# Designing a minibinder for 6-carboxy-5,6,7,8-tetrahydropterin synthase

How do you cover exposed hydrophobic side chains while satisfying the polar groups beside them? That is the problem at this site on 6-carboxy-5,6,7,8-tetrahydropterin synthase from Croceimicrobium, where leucines and a phenylalanine lie among histidines, glutamates and open backbone.

Here is our target: MKTLARSGHLSISRIFTFEMAHVLSNHHGLCKNLHGHSYKLHISLSGKVIDDPDAANDGMILDFGELKEIVNQHILSKFDHALVVYQKAANAQDLLNLPFERIEVLNFQPTCENLVLHFVHLLELNLPKRIKLHKLRLYETANSYSEWQA

And here is our starting binder, 79 residues long: MKKMTPEEAKKIAEKFEKIFGLEYVKSPDDIEEYLKLAKKLYSDIDPDDVVSIFQFKKPGQPPIVGIFLKNGKILLIIV

Predicted structure:
Amino acid sequence: MKTLARSGHLSISRIFTFEMAHVLSNHHGLCKNLHGHSYKLHISLSGKVIDDPDAANDGMILDFGELKEIVNQHILSKFDHALVVYQKAANAQDLLNLPFERIEVLNFQPTCENLVLHFVHLLELNLPKRIKLHKLRLYETANSYSEWQA
Amino acid sequence: MKKMTPEEAKKIAEKFEKIFGLEYVKSPDDIEEYLKLAKKLYSDIDPDDVVSIFQFKKPGQPPIVGIFLKNGKILLIIV
């Protein structure tokens, strides 16, 4: 038997965790409140199941280890335990002058919604072209998340 | 080459409290745990290079730990 094809959608998913801090400023003030969160990132991918008996990834949409490497390289290495600074925040320059080892500068407010959209962009640029990003969910707390779906 | 002193680290930590709206807390109880986490995130950390470790708290937020190094850098650990 050469195929297990069925109707419907097949995806694979992997979950990543990271810690991140950011400063939210008010519209008119220097409300400089540092907020740290434990994030949980759910990534769902779709694509053709590889059918090549000689390939190390035979029977997979994508090797979960390869997904881990892509996420580490393009997301976690920059954001895990980082101070995230919105470049247009009133205090941005003062924050950038602090000698933290990991500072990530963003041209958008680092809200849960915007982070999801940013991570979608990063993954679409860096996933293999045969792979489609199906869904991305980012938990900001245990009970609160934002979700993008293709 | 000028090294960071404990007095300079304390001045910076007091600025963090003011700038970030965080409650400064003296050295955390779990120094060894935070150094272990720092080694996983930032390779080649020598404990002898640590000048000070300060914890910053705000109600309803996870604690944030700053590890202040002799070379003037601060390693951020979010708990």

Every structure and every verdict on binding comes from computation, with nothing measured. Mutations are always in the binder, and each mutant is built on and compared with the best design so far, the baseline.

## The first helix, the loops and the last strands

With K58R, I64M, G72S and L75H, predicted binding comes out weaker than the baseline's. Originally, binder Lys58 hydrogen-bonds to target Asn33, Ile64 and Leu75 rest against the target's Leu34 and Glu101, and Gly72 grazes its Pro99. The mutant cannot be placed reliably, so the cause stays open.

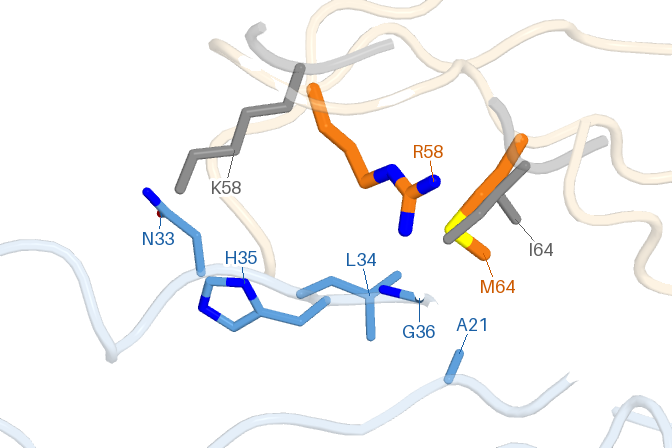
K58R and I64M near target Asn33 and Leu34, with old side chains gray, new ones orange and target residues blue. The close-ups each come from a single predicted structure, whose polar contacts are dashed; some don't hold up in repeat predictions, and the text doesn't count them.

For L76M and I77N, in strand 4, predicted affinity is diminished. Binder Leu76 sits against target Leu83 and Phe100, while Ile77 only brushes target His81. No dependable pose emerges; asparagine, a poor strand former, may unsettle this segment.

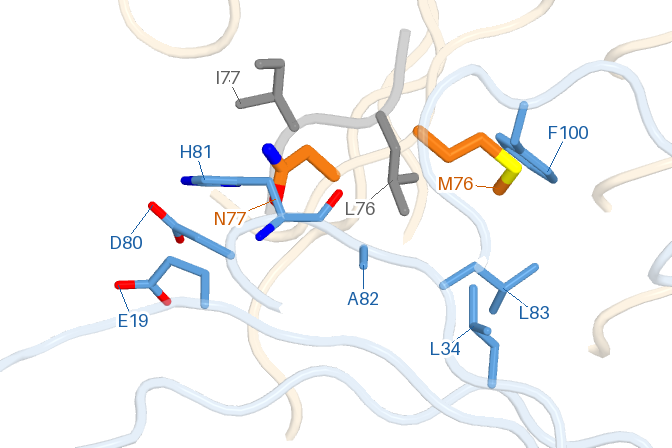
L76M and I77N overlaid on the baseline pose, near target His81, Leu83 and Phe100.

Together, F20V, L22A, P62E and K73L weaken modelled binding. Binder Phe20, in helix 1, and Leu22 both cover target Leu34; Pro62 meets target Gly36, and Lys73 hardly engages. Lost hydrophobic cover is plausible, but we have no trustworthy pose to check.

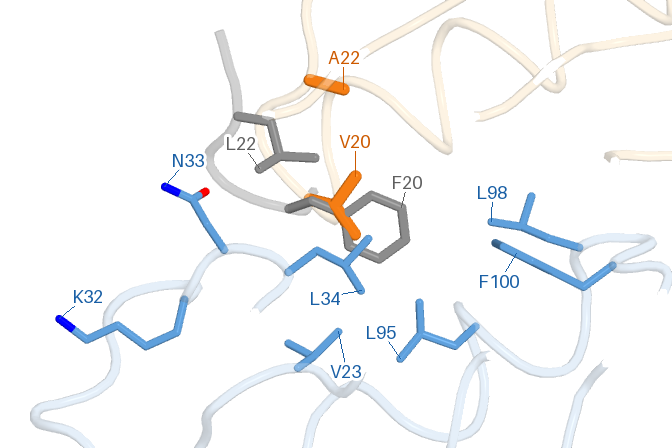
F20V and L22A near target Val23, Leu34 and Phe100.

With P62Q and I64V, predicted binding is about equal to the baseline's, and we keep the starting design. The loop glutamine trades proline's contact with target Gly36 for a hydrogen bond to target Ser38. Valine, in strand 3, still reaches target Leu34.

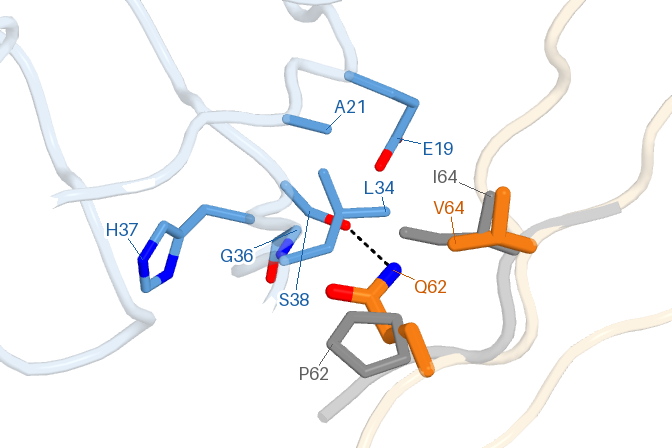
P62Q and I64V near target Leu34, Gly36 and Ser38.

For I19T, F20K, K58R and L76M, computed affinity falls, and the pose is uncertain. Binder Phe20 lies among target Val23, Leu34, Leu95, Leu98 and Phe100. Burying a lysine there would probably be costly, though the other mutations may contribute.

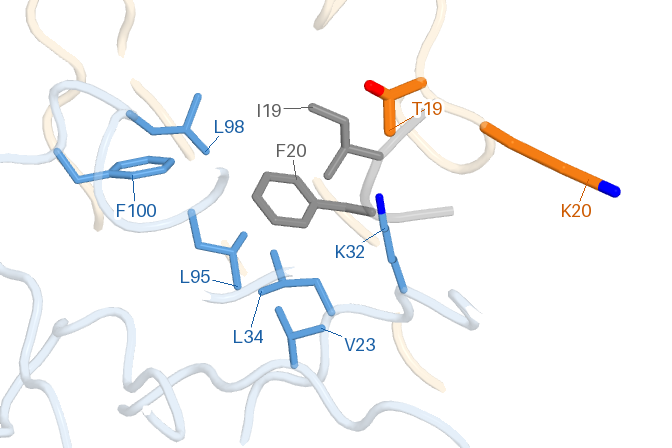
F20K and I19T overlaid on the baseline pose, near target Lys32, Leu34 and Leu95.

Combining F16G, F20A, Q61M and L76V weakens predicted binding and leaves no clear pose. The binder gives up the rings covering target Leu98 and Phe100, and the amide that hydrogen-bonds to target His35 and Gly36. Glycine may also loosen helix 1.

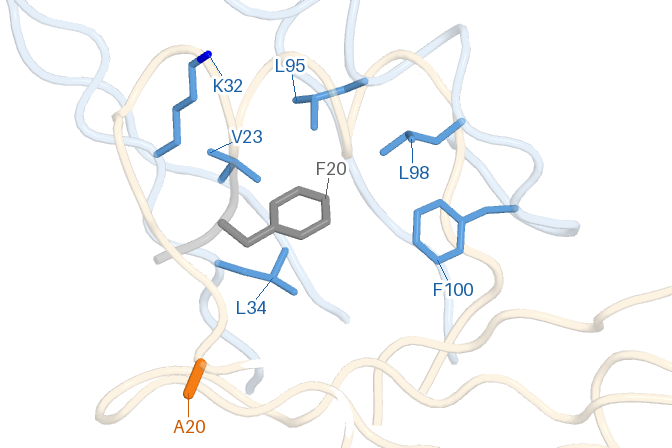
F20A overlaid on the baseline pose, near target Leu34, Leu98 and Phe100.

With I12H, F20V, L41V and L76F, predicted binding comes out far stronger, and this becomes our baseline. Binder His12 reaches target Leu98 and Pro99, where isoleucine had no steady contact. Binder Val20 keeps only target Leu34, Val41 preserves leucine's contacts, and Phe76 exchanges target Leu83 for Ala21 and Ala82 while retaining Phe100.

Notice that the binder's unchanged Lys15, Phe16 and Ile19 gain target Leu98, Leu95 and Asn91, respectively. Perhaps the redistributed bulk lets helix 1 settle closer, but no single mutation can take the credit.

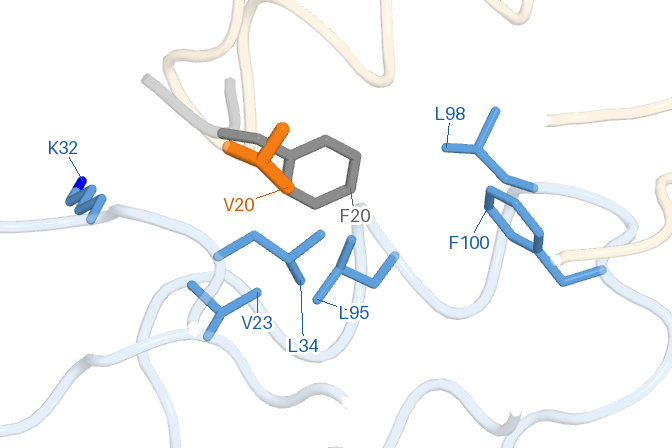
F20V near target Leu34, Leu95, Leu98 and Phe100.

## The strand pairing and its flanks

For H12E, V20Q, Y42E and I74Y, predicted affinity drops sharply, without a reliable pose. Binder Ile74 pairs its backbone with target Pro99 and Glu101, and Tyr42 leans on target Glu101 and Arg102. A bulky ring could disturb the pairing, Glu42 could repel target Glu101, and the new polar helix residues would face hydrophobic surface.

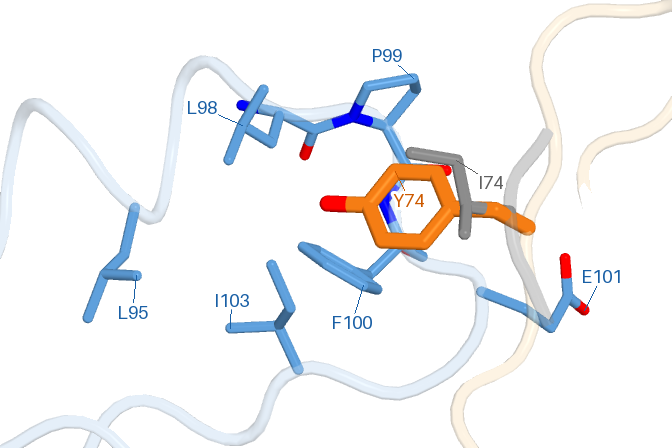
I74Y overlaid on the baseline pose, near target Pro99, Phe100 and Glu101.

The pair Y42W and K73R weakens computed binding. Yet tryptophan keeps tyrosine's partners, arginine adds a salt bridge to target Glu101, and hydrogen bonds appear elsewhere. The contacts do not explain this result.

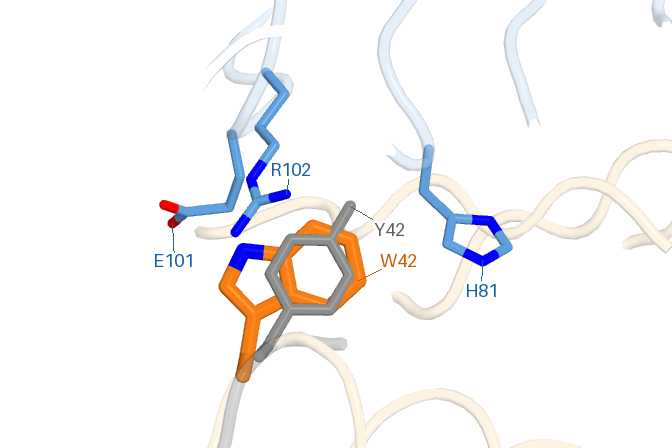
Y42W near target His81, Glu101 and Arg102.

With F16Y, I19V, G21A and V41L, binding is predicted to be far weaker, and the placement is unresolved. Binder Phe16 nestles among target Leu95, Leu98 and Phe100, where a hydroxyl might lack a partner. Shortening binder Ile19 could also cost contact with target Asn91, Asp94 and Leu95.

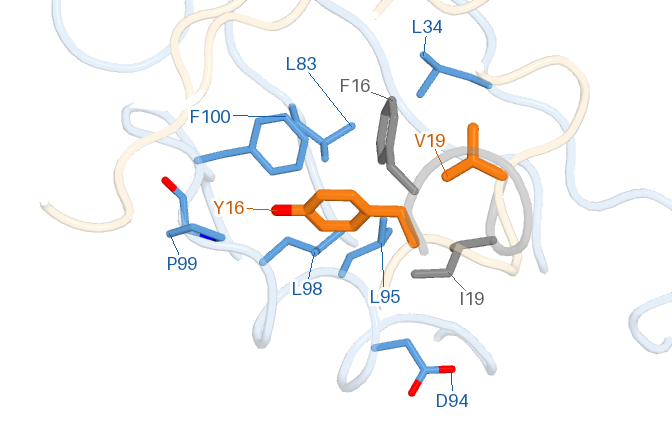
F16Y and I19V overlaid on the baseline pose, near target Asp94, Leu95 and Phe100.

For F16A, L22H, V41M and I78V, modelled affinity is greatly diminished. Alanine removes that same ring, histidine brings polarity toward target Leu34, and the other mutations alter the binder beside target His81. Without a credible pose, lost hydrophobic packing is only a guess.

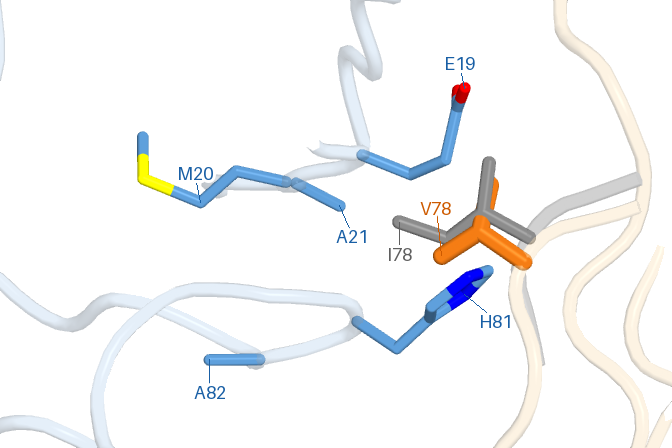
I78V overlaid on the baseline pose, near target Glu19, Ala21 and His81.

Pairing F76M with I78V strengthens predicted binding, and both carry forward. Methionine keeps the ring's partners and adds target Leu83. Valine releases target Ala21 but retains the backbone hydrogen bond to target His81, while binder Phe16 gains target Leu34. A flexible chain with a smaller neighbour may fit better here. Both residues appeared in losing mutants, so context seems to matter.

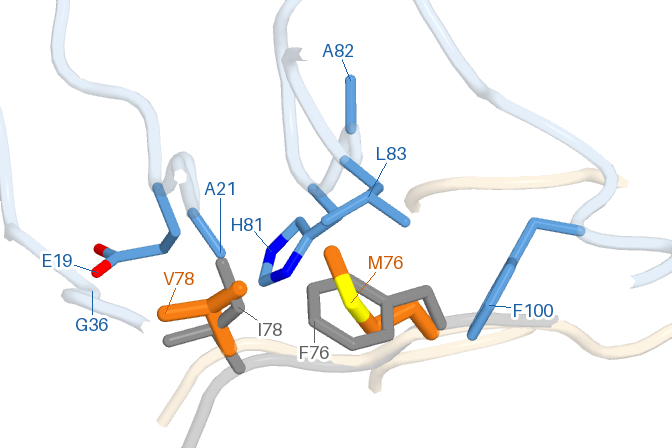
I78V and F76M near target Ala21, His81, Leu83 and Phe100.

## The polar rim and the packing beside it

With K58L, I64A, N71E and K73R, predicted binding comes out far weaker, with no settled pose. Binder Lys58 and Asn71 have no steady partners, and Lys73 touches target Pro99. Alanine at 64 may be too short for target Leu34, which isoleucine and valine both reach.

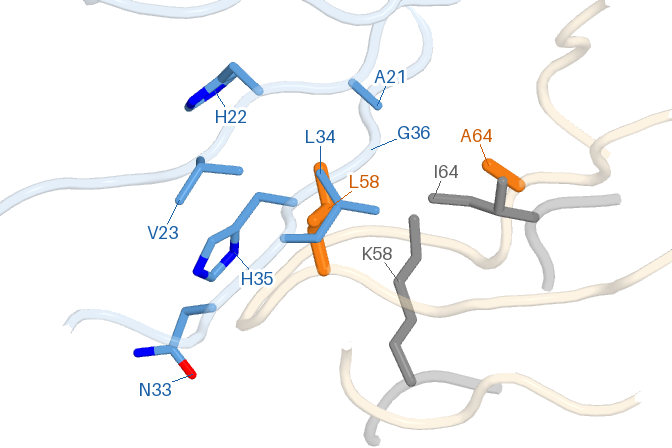
K58L and I64A overlaid on the baseline pose, near target Asn33 and Leu34.

For D46E, F54Y, P62K and I77L, predicted affinity improves, giving a new baseline. Binder Pro62 has no steady contact by now, whereas lysine forms a salt bridge with target Glu19, lies against its His37 and hydrogen-bonds to its Ser38. Binder Leu77 settles onto target His81, and Gln61 gains a hydrogen bond to target His35. Positions 46 and 54 stay disengaged. Charge pairing plausibly helps, though it is not tested alone.

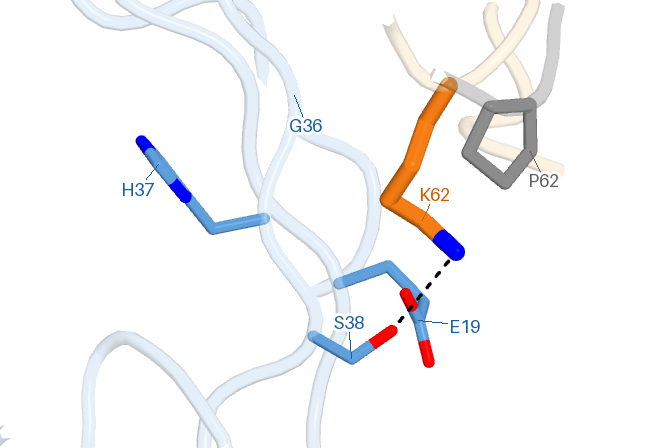
P62K near target Glu19, His37 and Ser38.

Together, V41Q, Y42R, Q61S and I74E greatly weaken modelled binding and leave the pose in doubt. Glutamate puts a charge where isoleucine covers target Pro99 and Phe100. Arginine might repel target Arg102, and serine may fall short of target His35.

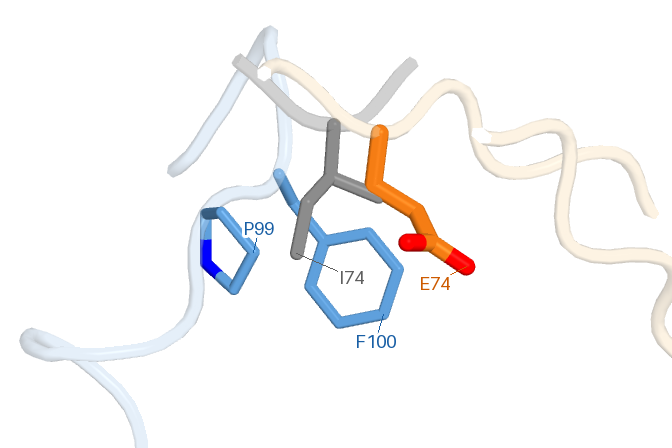
I74E near target Pro99 and Phe100.

With F16Y, Q61K, L75Q and V78D, computed binding is far weaker, again without a firm placement. Tyrosine brings its hydroxyl back to the hydrophobic patch. Binder Val78 lies against target Glu19, Met20 and Gly36, so aspartate would probably meet a like charge.

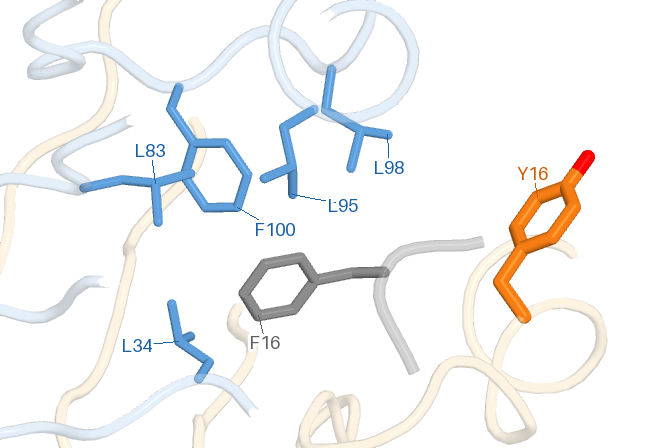
F16Y overlaid on the baseline pose, near target Leu34, Leu95 and Phe100.

For I19L and K73R, predicted affinity is about the same, and the baseline stays. Leucine keeps target Asp94 and Leu95 and makes a backbone hydrogen bond to target Asn91. Arginine, replacing a loosely engaged lysine, contacts target Pro99, the Phe100 backbone and the Glu101 carboxylate. The cost of shedding water may offset those gains.

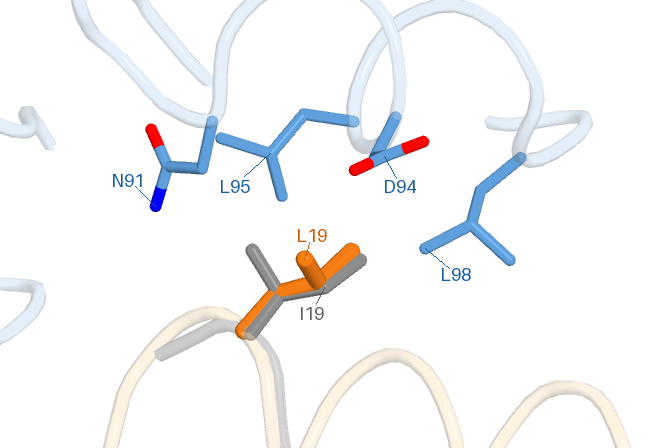
I19L near target Asn91, Asp94 and Leu95.

Combining H12F, G21P, Q61M and L77M greatly weakens predicted binding. Proline gains target Cys31 and binder Met77 keeps target His81, but binder Phe12 loses target Leu98, and Met61 replaces the hydrogen bond to target His35 with packing. Binder Phe16 also leaves target Leu34, and Tyr42 loses its bond to the target's His81 backbone, suggesting a wider shift.

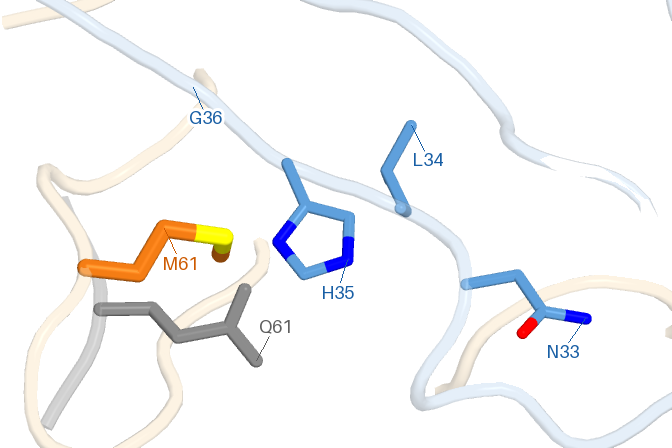
Q61M near target His35 and Gly36.

## The whole interface

Our best design carries I12H, F20V, L41V, D46E, F54Y, P62K, L76M, I77L and I78V. Its interface is modelled with confidence, and it is predicted to bind far better than the start.

Here is its sequence: MKKMTPEEAKKHAEKFEKIVGLEYVKSPDDIEEYLKLAKKVYSDIEPDDVVSIYQFKKPGQKPIVGIFLKNGKILMLVV

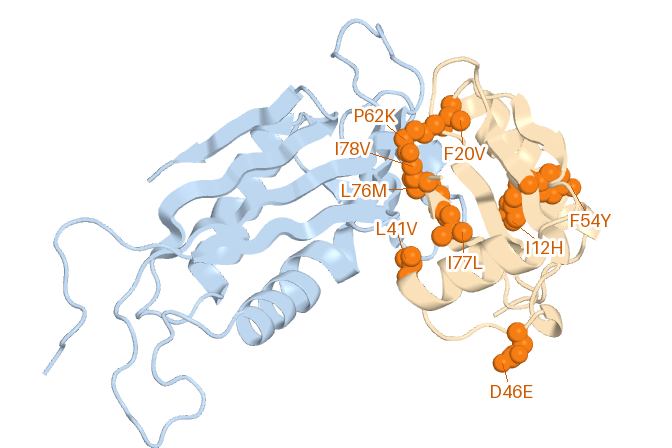
The final complex, with the target pale blue, the binder pale orange and side chains that differ from the start as orange spheres.

So what does this target want? The predictions favor hydrophobic cover for its Leu34, Leu95, Leu98 and Phe100, supplied by binder Phe16, aliphatic residues at 19, 22 and 64, and a compact Val20, with His12 at the edge.

Along binder strand 4, they favor Ile74 with its backbone pairing, followed by hydrophobic Leu75, Met76, Leu77 and Val78. Binder Val41 and Tyr42 flank this strand at target His81 and Arg102. At the rim, they favor matched polar groups: binder Gln61 for target His35, and binder Lys62 for target Glu19.

Because the mutations come in groups, the cautions are inferences. The predictions favor avoiding a shrunken or hydroxylated residue at binder position 16, alanine at 64, and charges at 20, 42, 74 or 78.